# Shaping a nanobody against a PhoU homolog

A glutamate juts from a helical face of the bacterial phosphate-specific transport system accessory protein PhoU homolog, flanked by hydrophobic side chains and, one turn away, a histidine. That face is the target for a 113-residue nanobody.

Target sequence: MKKASEIGHTVKAFDEDLGGLRALICEMGGLTEIALTSTLEALIHSNKELAAQIVEKDKEIDALEIEAERVAMRIISLRAPLADDLRDVIAAMKISGILERMADYAKNIAKRVPILQNMVSIHPVPVLPVMGEMVSEMVRNVLDAYAARDPKKALHVAEYDMEVDGLYNNLFRILLTYMMEDSGRISTCIHLMFIAKNLERIGDHATNIAEMVYFAATGKQMPERTRGKDLLASEGS

Starting nanobody: EVQLVESGGGVVQPGGSLRLSCVASRITVSSSSMAWYRQTPGNQRDWLATIYRLGITLYADSVKGRFTVSRDNAKNTVYLQMNSLRPEDTALYYCRDGFGEYWGQGTLVTVSS

Every structure and binding change here is computed, not measured. Residues are numbered sequentially along each chain, without an antibody scheme.

The glutamate is target E41, and in the starting model it takes hydrogen bonds from binder T50 and Y52 in CDR2. CDR3 lies against target L40, I44, H45 and E133, while framework W47 rests on target N47, E49, L50 and Q53. Each candidate is built on the running best and compared with it.

## CDR3 and CDR2 along the helical face

Does E101->Y weaken binding? Yes, the model predicts that it does. Binder E101, in CDR3, has no steady contact with the target, and the tyrosine candidate cannot be placed with confidence, so contacts do not explain the loss. The starting design remains the running best.

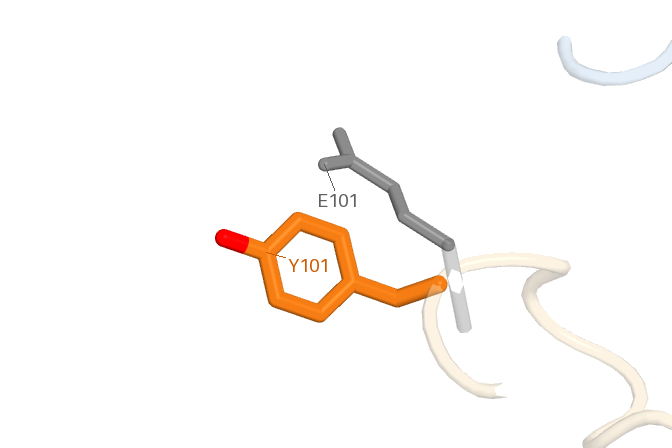
E101->Y is laid onto the earlier pose, with the old side chain gray and the new one orange; target residues, blue in close-ups, are too distant to appear here. Throughout, dashed lines are the polar contacts of just the one model drawn; the description keeps to bonds found in a majority of the models.

Would L54->R hurt how this binder sticks to the target? Yes, it's predicted to hurt. Binder L54, in CDR2, lies against target G30, where the lack of a side chain lets a neighbour approach the helix backbone. Arginine brings length and charge to that spot, but the candidate has no reliable pose to show their effect, and it is dropped.

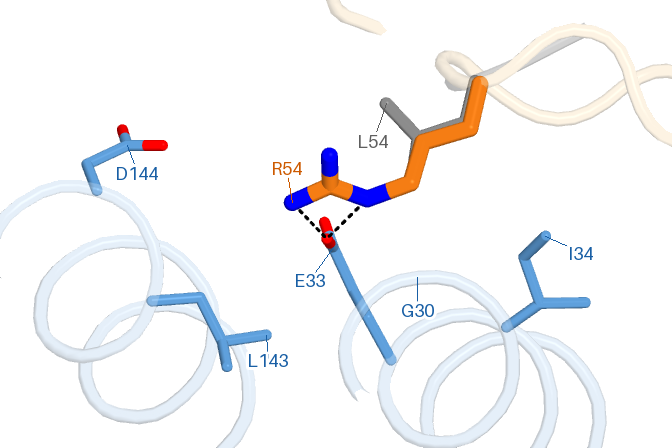
L54->R is shown beside target G30, E33, I34, L143 and D144.

Does T50->V improve binding, or is it a liability? It's a large predicted liability. Valine is about the size of threonine but lacks the hydroxyl that binder T50 offers to target E41. The new pose is uncertain, though a plausible cost is a carboxylate left short of a polar partner. T50 stays.

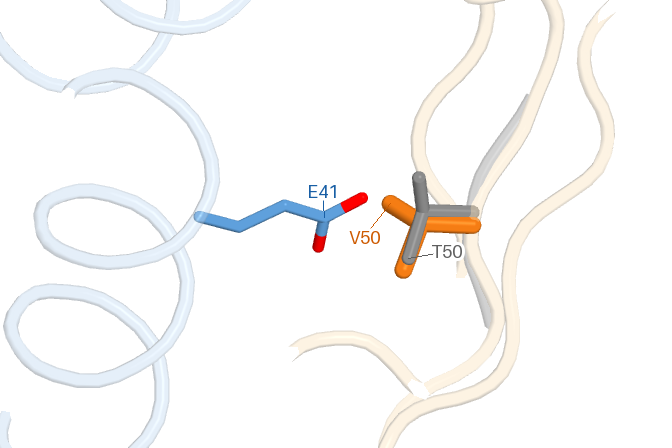
T50->V is shown next to target E41.

Does F99->Y weaken binding? Yes, it is expected to. Binder F99, in CDR3, nestles against target L40, I44 and E133. An added hydroxyl may suit this largely hydrophobic patch poorly, although the model finds no dependable arrangement to confirm that. The running best is unchanged.

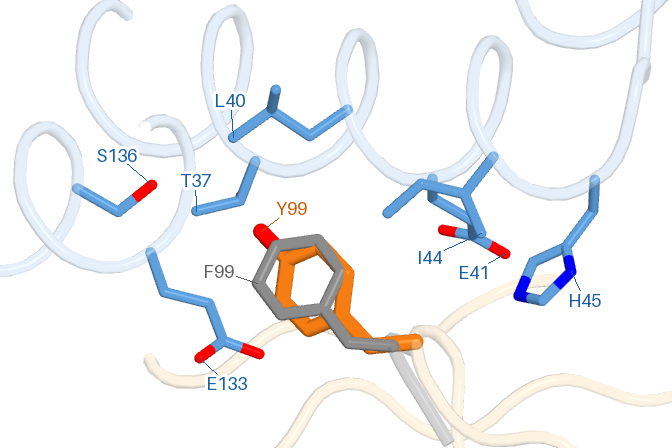
F99->Y is shown among target residues including L40, I44 and E133.

Would L54->R + F99->L hurt how this binder sticks? No, it's actually predicted to help. Binder R54 keeps leucine's contact with target G30 and adds a salt bridge to target E33. Binder L99 settles against target L40 and E41, where phenylalanine reaches L40, I44 and E133, and binder T50 now also presses against E41.

Since L54->R alone is unfavorable, leucine at 99 appears to make the difference in that background, perhaps by letting CDR3 seat more comfortably. Whether it would help without R54 is untested. Both mutations enter the running best.

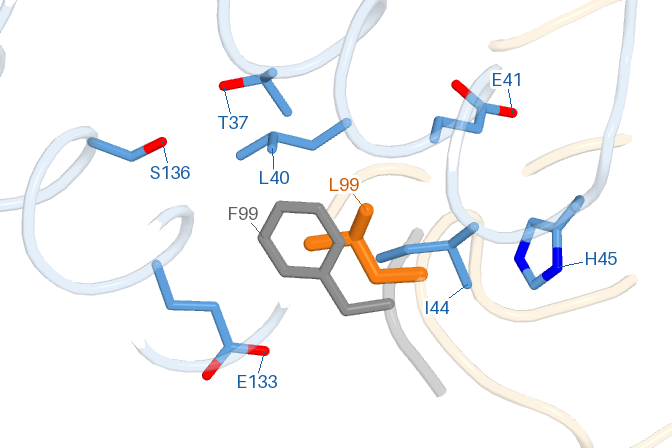
F99->L is shown with target residues including T37, L40, E41, I44 and E133.

Does G100->P improve binding, or is it a liability? It's a liability in the model. Binder G100 grazes target H45, whereas proline grazes target E133. Binder R96 loses its hydrogen bond to H45, and packing loosens at binder T50 and Y52. Gains elsewhere, including a salt bridge from binder R53 to target D144, do not compensate. Proline may restrict a backbone that needs glycine's freedom, and G100 stays.

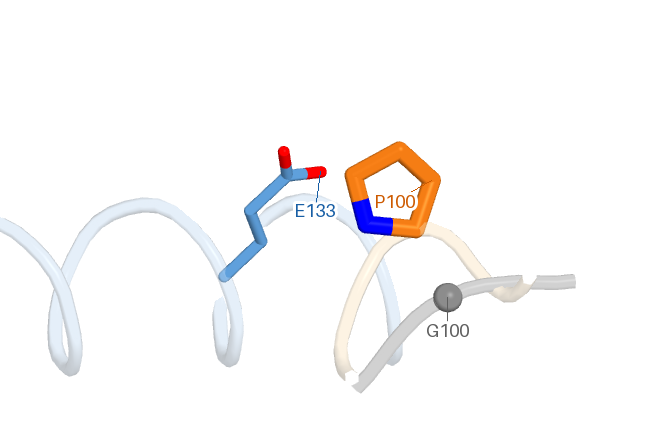
G100->P is shown near target E133, with the old binder laid onto the new pose.

## CDR2 and its CDR1 neighbour

Does I56->Y weaken binding? No, it strengthens predicted binding. In the running best, binder I56 touches target I34. Tyrosine spans target L31 and I34 and hydrogen-bonds to target E60. A broad ring with a polar tip seems well matched to a hydrophobic patch with an acidic rim. Y56 is carried forward.

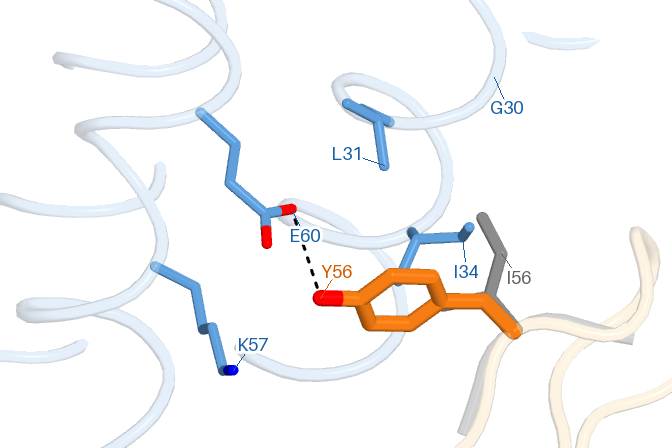
I56->Y is shown with target G30, L31, I34, K57 and E60.

Would S33->H + T50->I hurt how this binder sticks? Yes, it's predicted to hurt badly. Beforehand, binder S33 in CDR1 just brushes target T37, while binder T50 rests on and hydrogen-bonds to target E41. Afterward, no trustworthy pose emerges. Isoleucine, like valine, removes the hydroxyl, and histidine adds bulk, but their shares of the loss cannot be separated. Neither is kept.

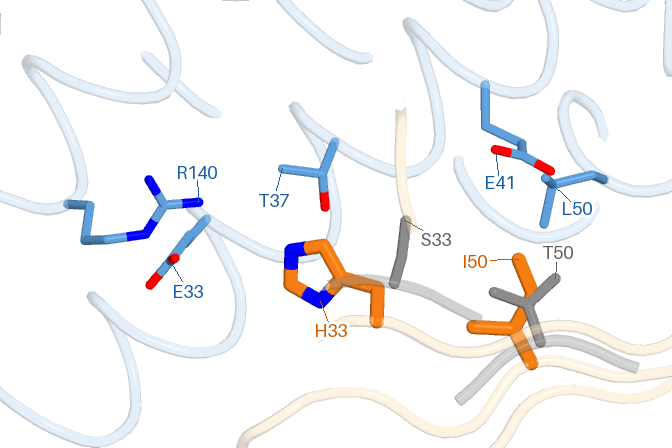
S33->H + T50->I is shown with target E33, T37, E41, L50 and R140.

Does Y52->F improve binding, or is it a liability? It's a severe liability, by the model's estimate. Binder Y52 covers target I34, T37 and S38 and hydrogen-bonds to E41. Phenylalanine holds on to I34 and T37 but loses the rest, and binder W47, T50 and L58 also shed packing. Framework Y37 picks up a hydrogen bond to target E41, apparently a poor substitute. The two side chains differ only by a hydroxyl, which suggests that this group anchors the loop. Y52 stays.

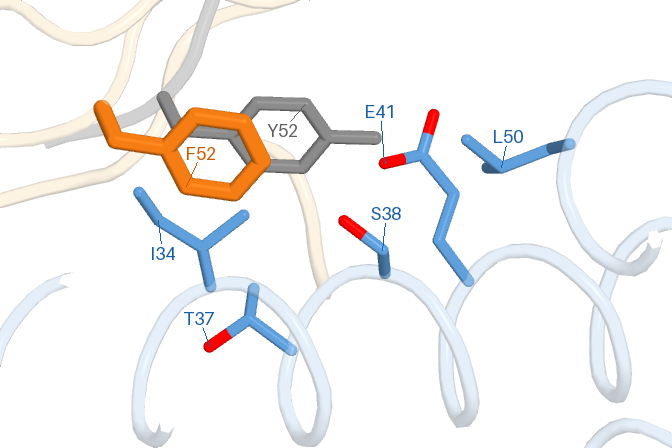
Y52->F is shown against target I34, T37, S38, E41 and L50.

Does Y59->D weaken binding? Yes, the computed binding is weaker. With either side chain, binder position 59 makes the same backbone hydrogen bond with target Q53, so the contacts leave this result unexplained. The running best keeps Y59.

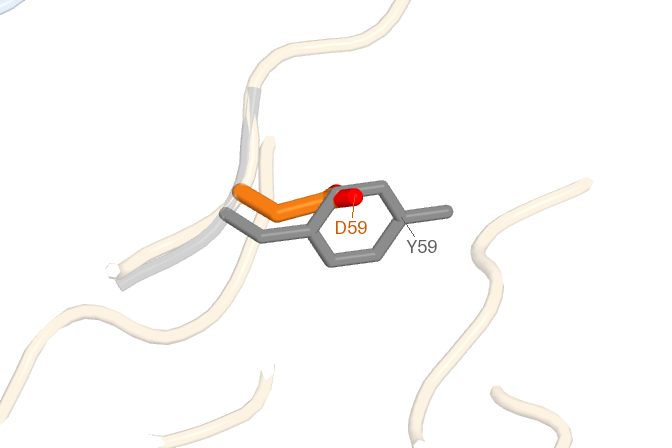
Y59->D is shown with no target residue near enough to draw.

Would S33->N hurt how this binder sticks? Yes, a large loss is predicted. Asparagine turns serine's glancing contact with target T37 into a hydrogen bond, and others form from binder Y37 to target E41 and from binder Y52 to target S38. However, binder T50 loses both its hydrogen bond and its packing with E41, and Y52 lifts off T37. The new bonds seem to come at the price of a better arrangement around the glutamate. S33 stays.

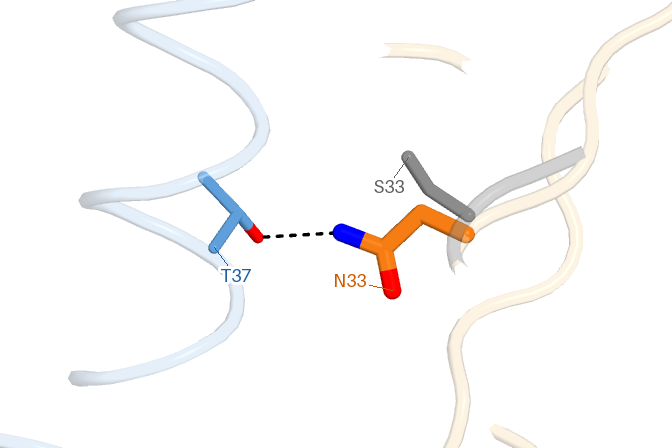
S33->N is shown beside target T37.

## The flanks at target H45 and E33

Does R96->L improve binding, or is it a liability? It improves modelled binding. Binder R96, in CDR3, both touches and hydrogen-bonds to target H45, and leucine keeps only the packing. Binder Y37 now also meets H45 and binder L99 reaches target I44, though binder L58 leaves target L50. A compact nonpolar residue may let its neighbours close in around the histidine ring. L96 joins the running best.

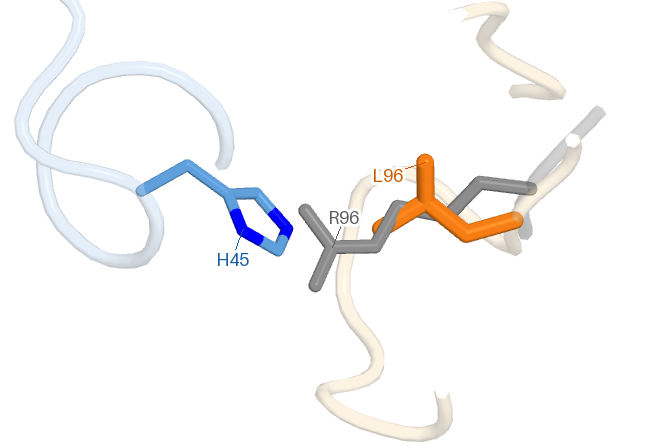
R96->L is shown next to target H45.

Does Y52->T + R53->F weaken binding? Yes, sharply, according to the prediction. The pair removes the binder tyrosine that reaches target E41, along with the salt bridge from binder R53 to target E33. It also removes a positive charge close to target R140, but the candidate has no credible pose in which to look for a benefit. Given Y52->F, losing the tyrosine could be damaging enough, although this pair isolates neither mutation. Both are dropped.

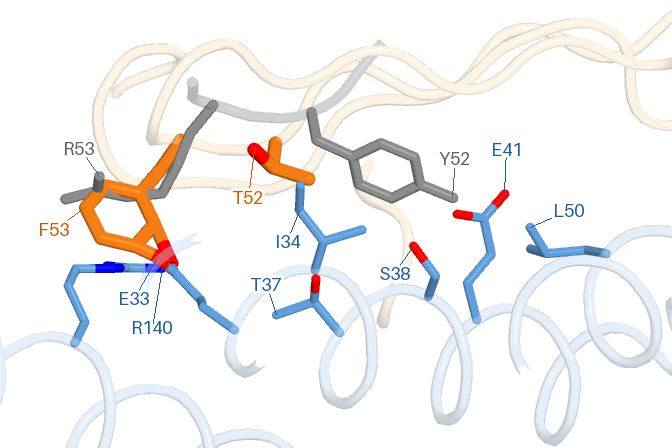
Y52->T + R53->F is shown with target residues including E33, I34, T37, E41 and R140.

Would S33->A + E101->Y hurt how this binder sticks? No, the model expects no real effect. Alanine skims target T37 just as serine does. Binder Y101 lies against target I44 and P129, where glutamate hardly reaches I44, but binder R54 loses its salt bridge to target E33. Gain and loss may cancel. E101->Y alone is unfavorable in the starting design, so its effect may depend on the surrounding mutations. The running best stands.

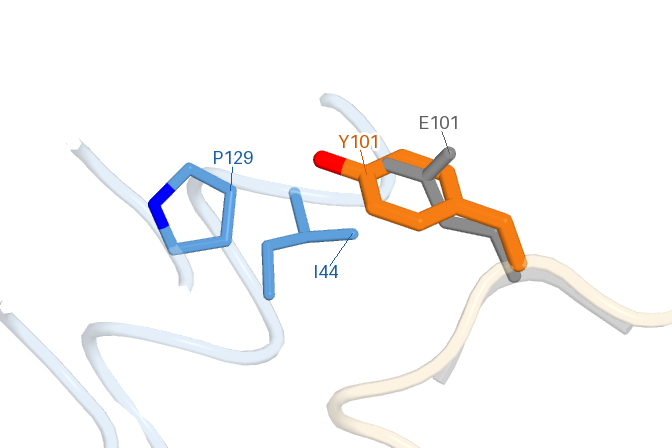
E101->Y is shown with target I44 and P129.

Does R53->T improve binding, or is it a liability? It's a predicted liability. Binder R53 forms a salt bridge with target E33 and lies against target R140 despite their like charges. Threonine offers only a hydrogen bond to E33, while binder R54 gains a salt bridge to target D144. Arginine's reach and charge pairing appear to outweigh the nearby repulsion, and R53 stays.

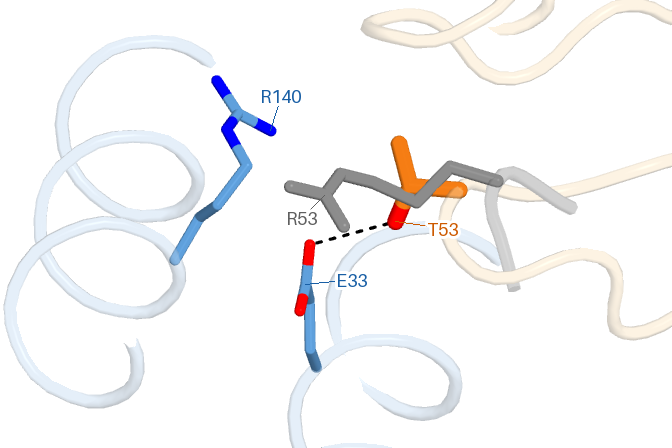
R53->T is shown with target E33 and R140.

Does G98->R weaken binding? Yes, it is predicted to weaken it greatly. Binder G98 makes a backbone hydrogen bond with target H45, and the arginine candidate cannot be positioned reliably. With the loop this close to the helix, there is probably no room for a long side chain. G98 stays.

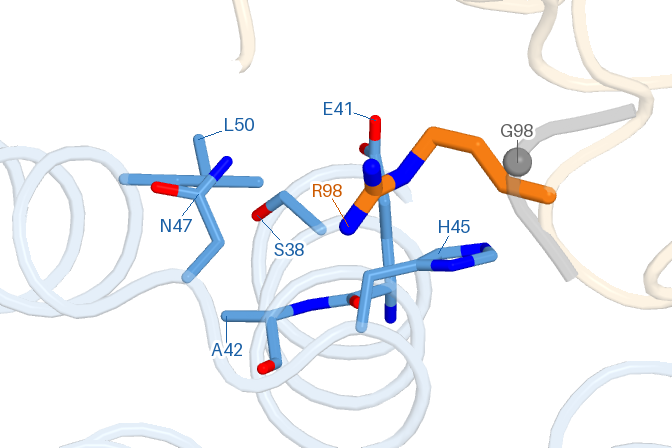
G98->R is laid onto the earlier pose, among target S38, E41, A42, H45, N47 and L50.

## The whole interface

The best design overall carries L54->R + I56->Y + R96->L + F99->L. Its predicted binding is far better than that of the start, and its interface is modelled with confidence.

Final nanobody: EVQLVESGGGVVQPGGSLRLSCVASRITVSSSSMAWYRQTPGNQRDWLATIYRRGYTLYADSVKGRFTVSRDNAKNTVYLQMNSLRPEDTALYYCLDGLGEYWGQGTLVTVSS

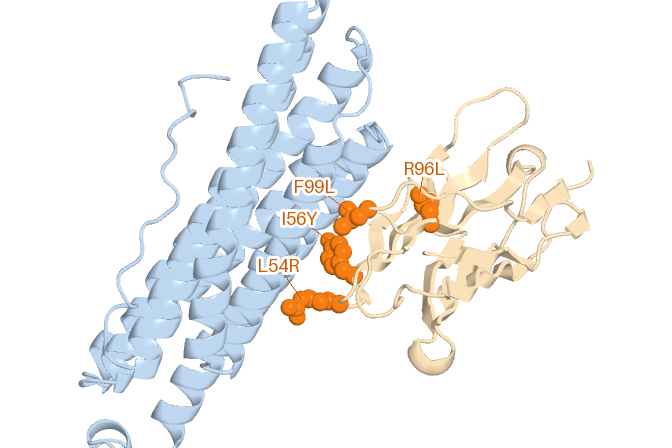
The final complex is shown with the target pale blue, the binder pale orange and the side chains that differ from the start as orange spheres.

## What this target wants

Above all, the predictions favor hydroxyl partners for target E41: threonine at binder position 50 and tyrosine at 52, whose ring also covers target I34, T37 and S38. Near target E33 they favor arginine at binder 53, with arginine at 54 supported only alongside L99. Tyrosine at binder 56 suits target L31 and I34. Its hydrogen bond to target E60 is absent from the final model, so packing looks like its steadier contribution.

In CDR3, the predictions favor leucine at 96 against target H45 and leucine at 99 across target T37, L40, E41, I44 and E133. They also favor glycine at binder 98 and 100, both of which end with backbone hydrogen bonds to H45.

The mutations to avoid are those that strip the hydroxyl from binder 50 or 52, enlarge 33 or 98, stiffen 100, or put tyrosine at 99 or aspartate at 59. In these models, extra hydrogen bonds elsewhere do not repay a disturbed fit around target E41.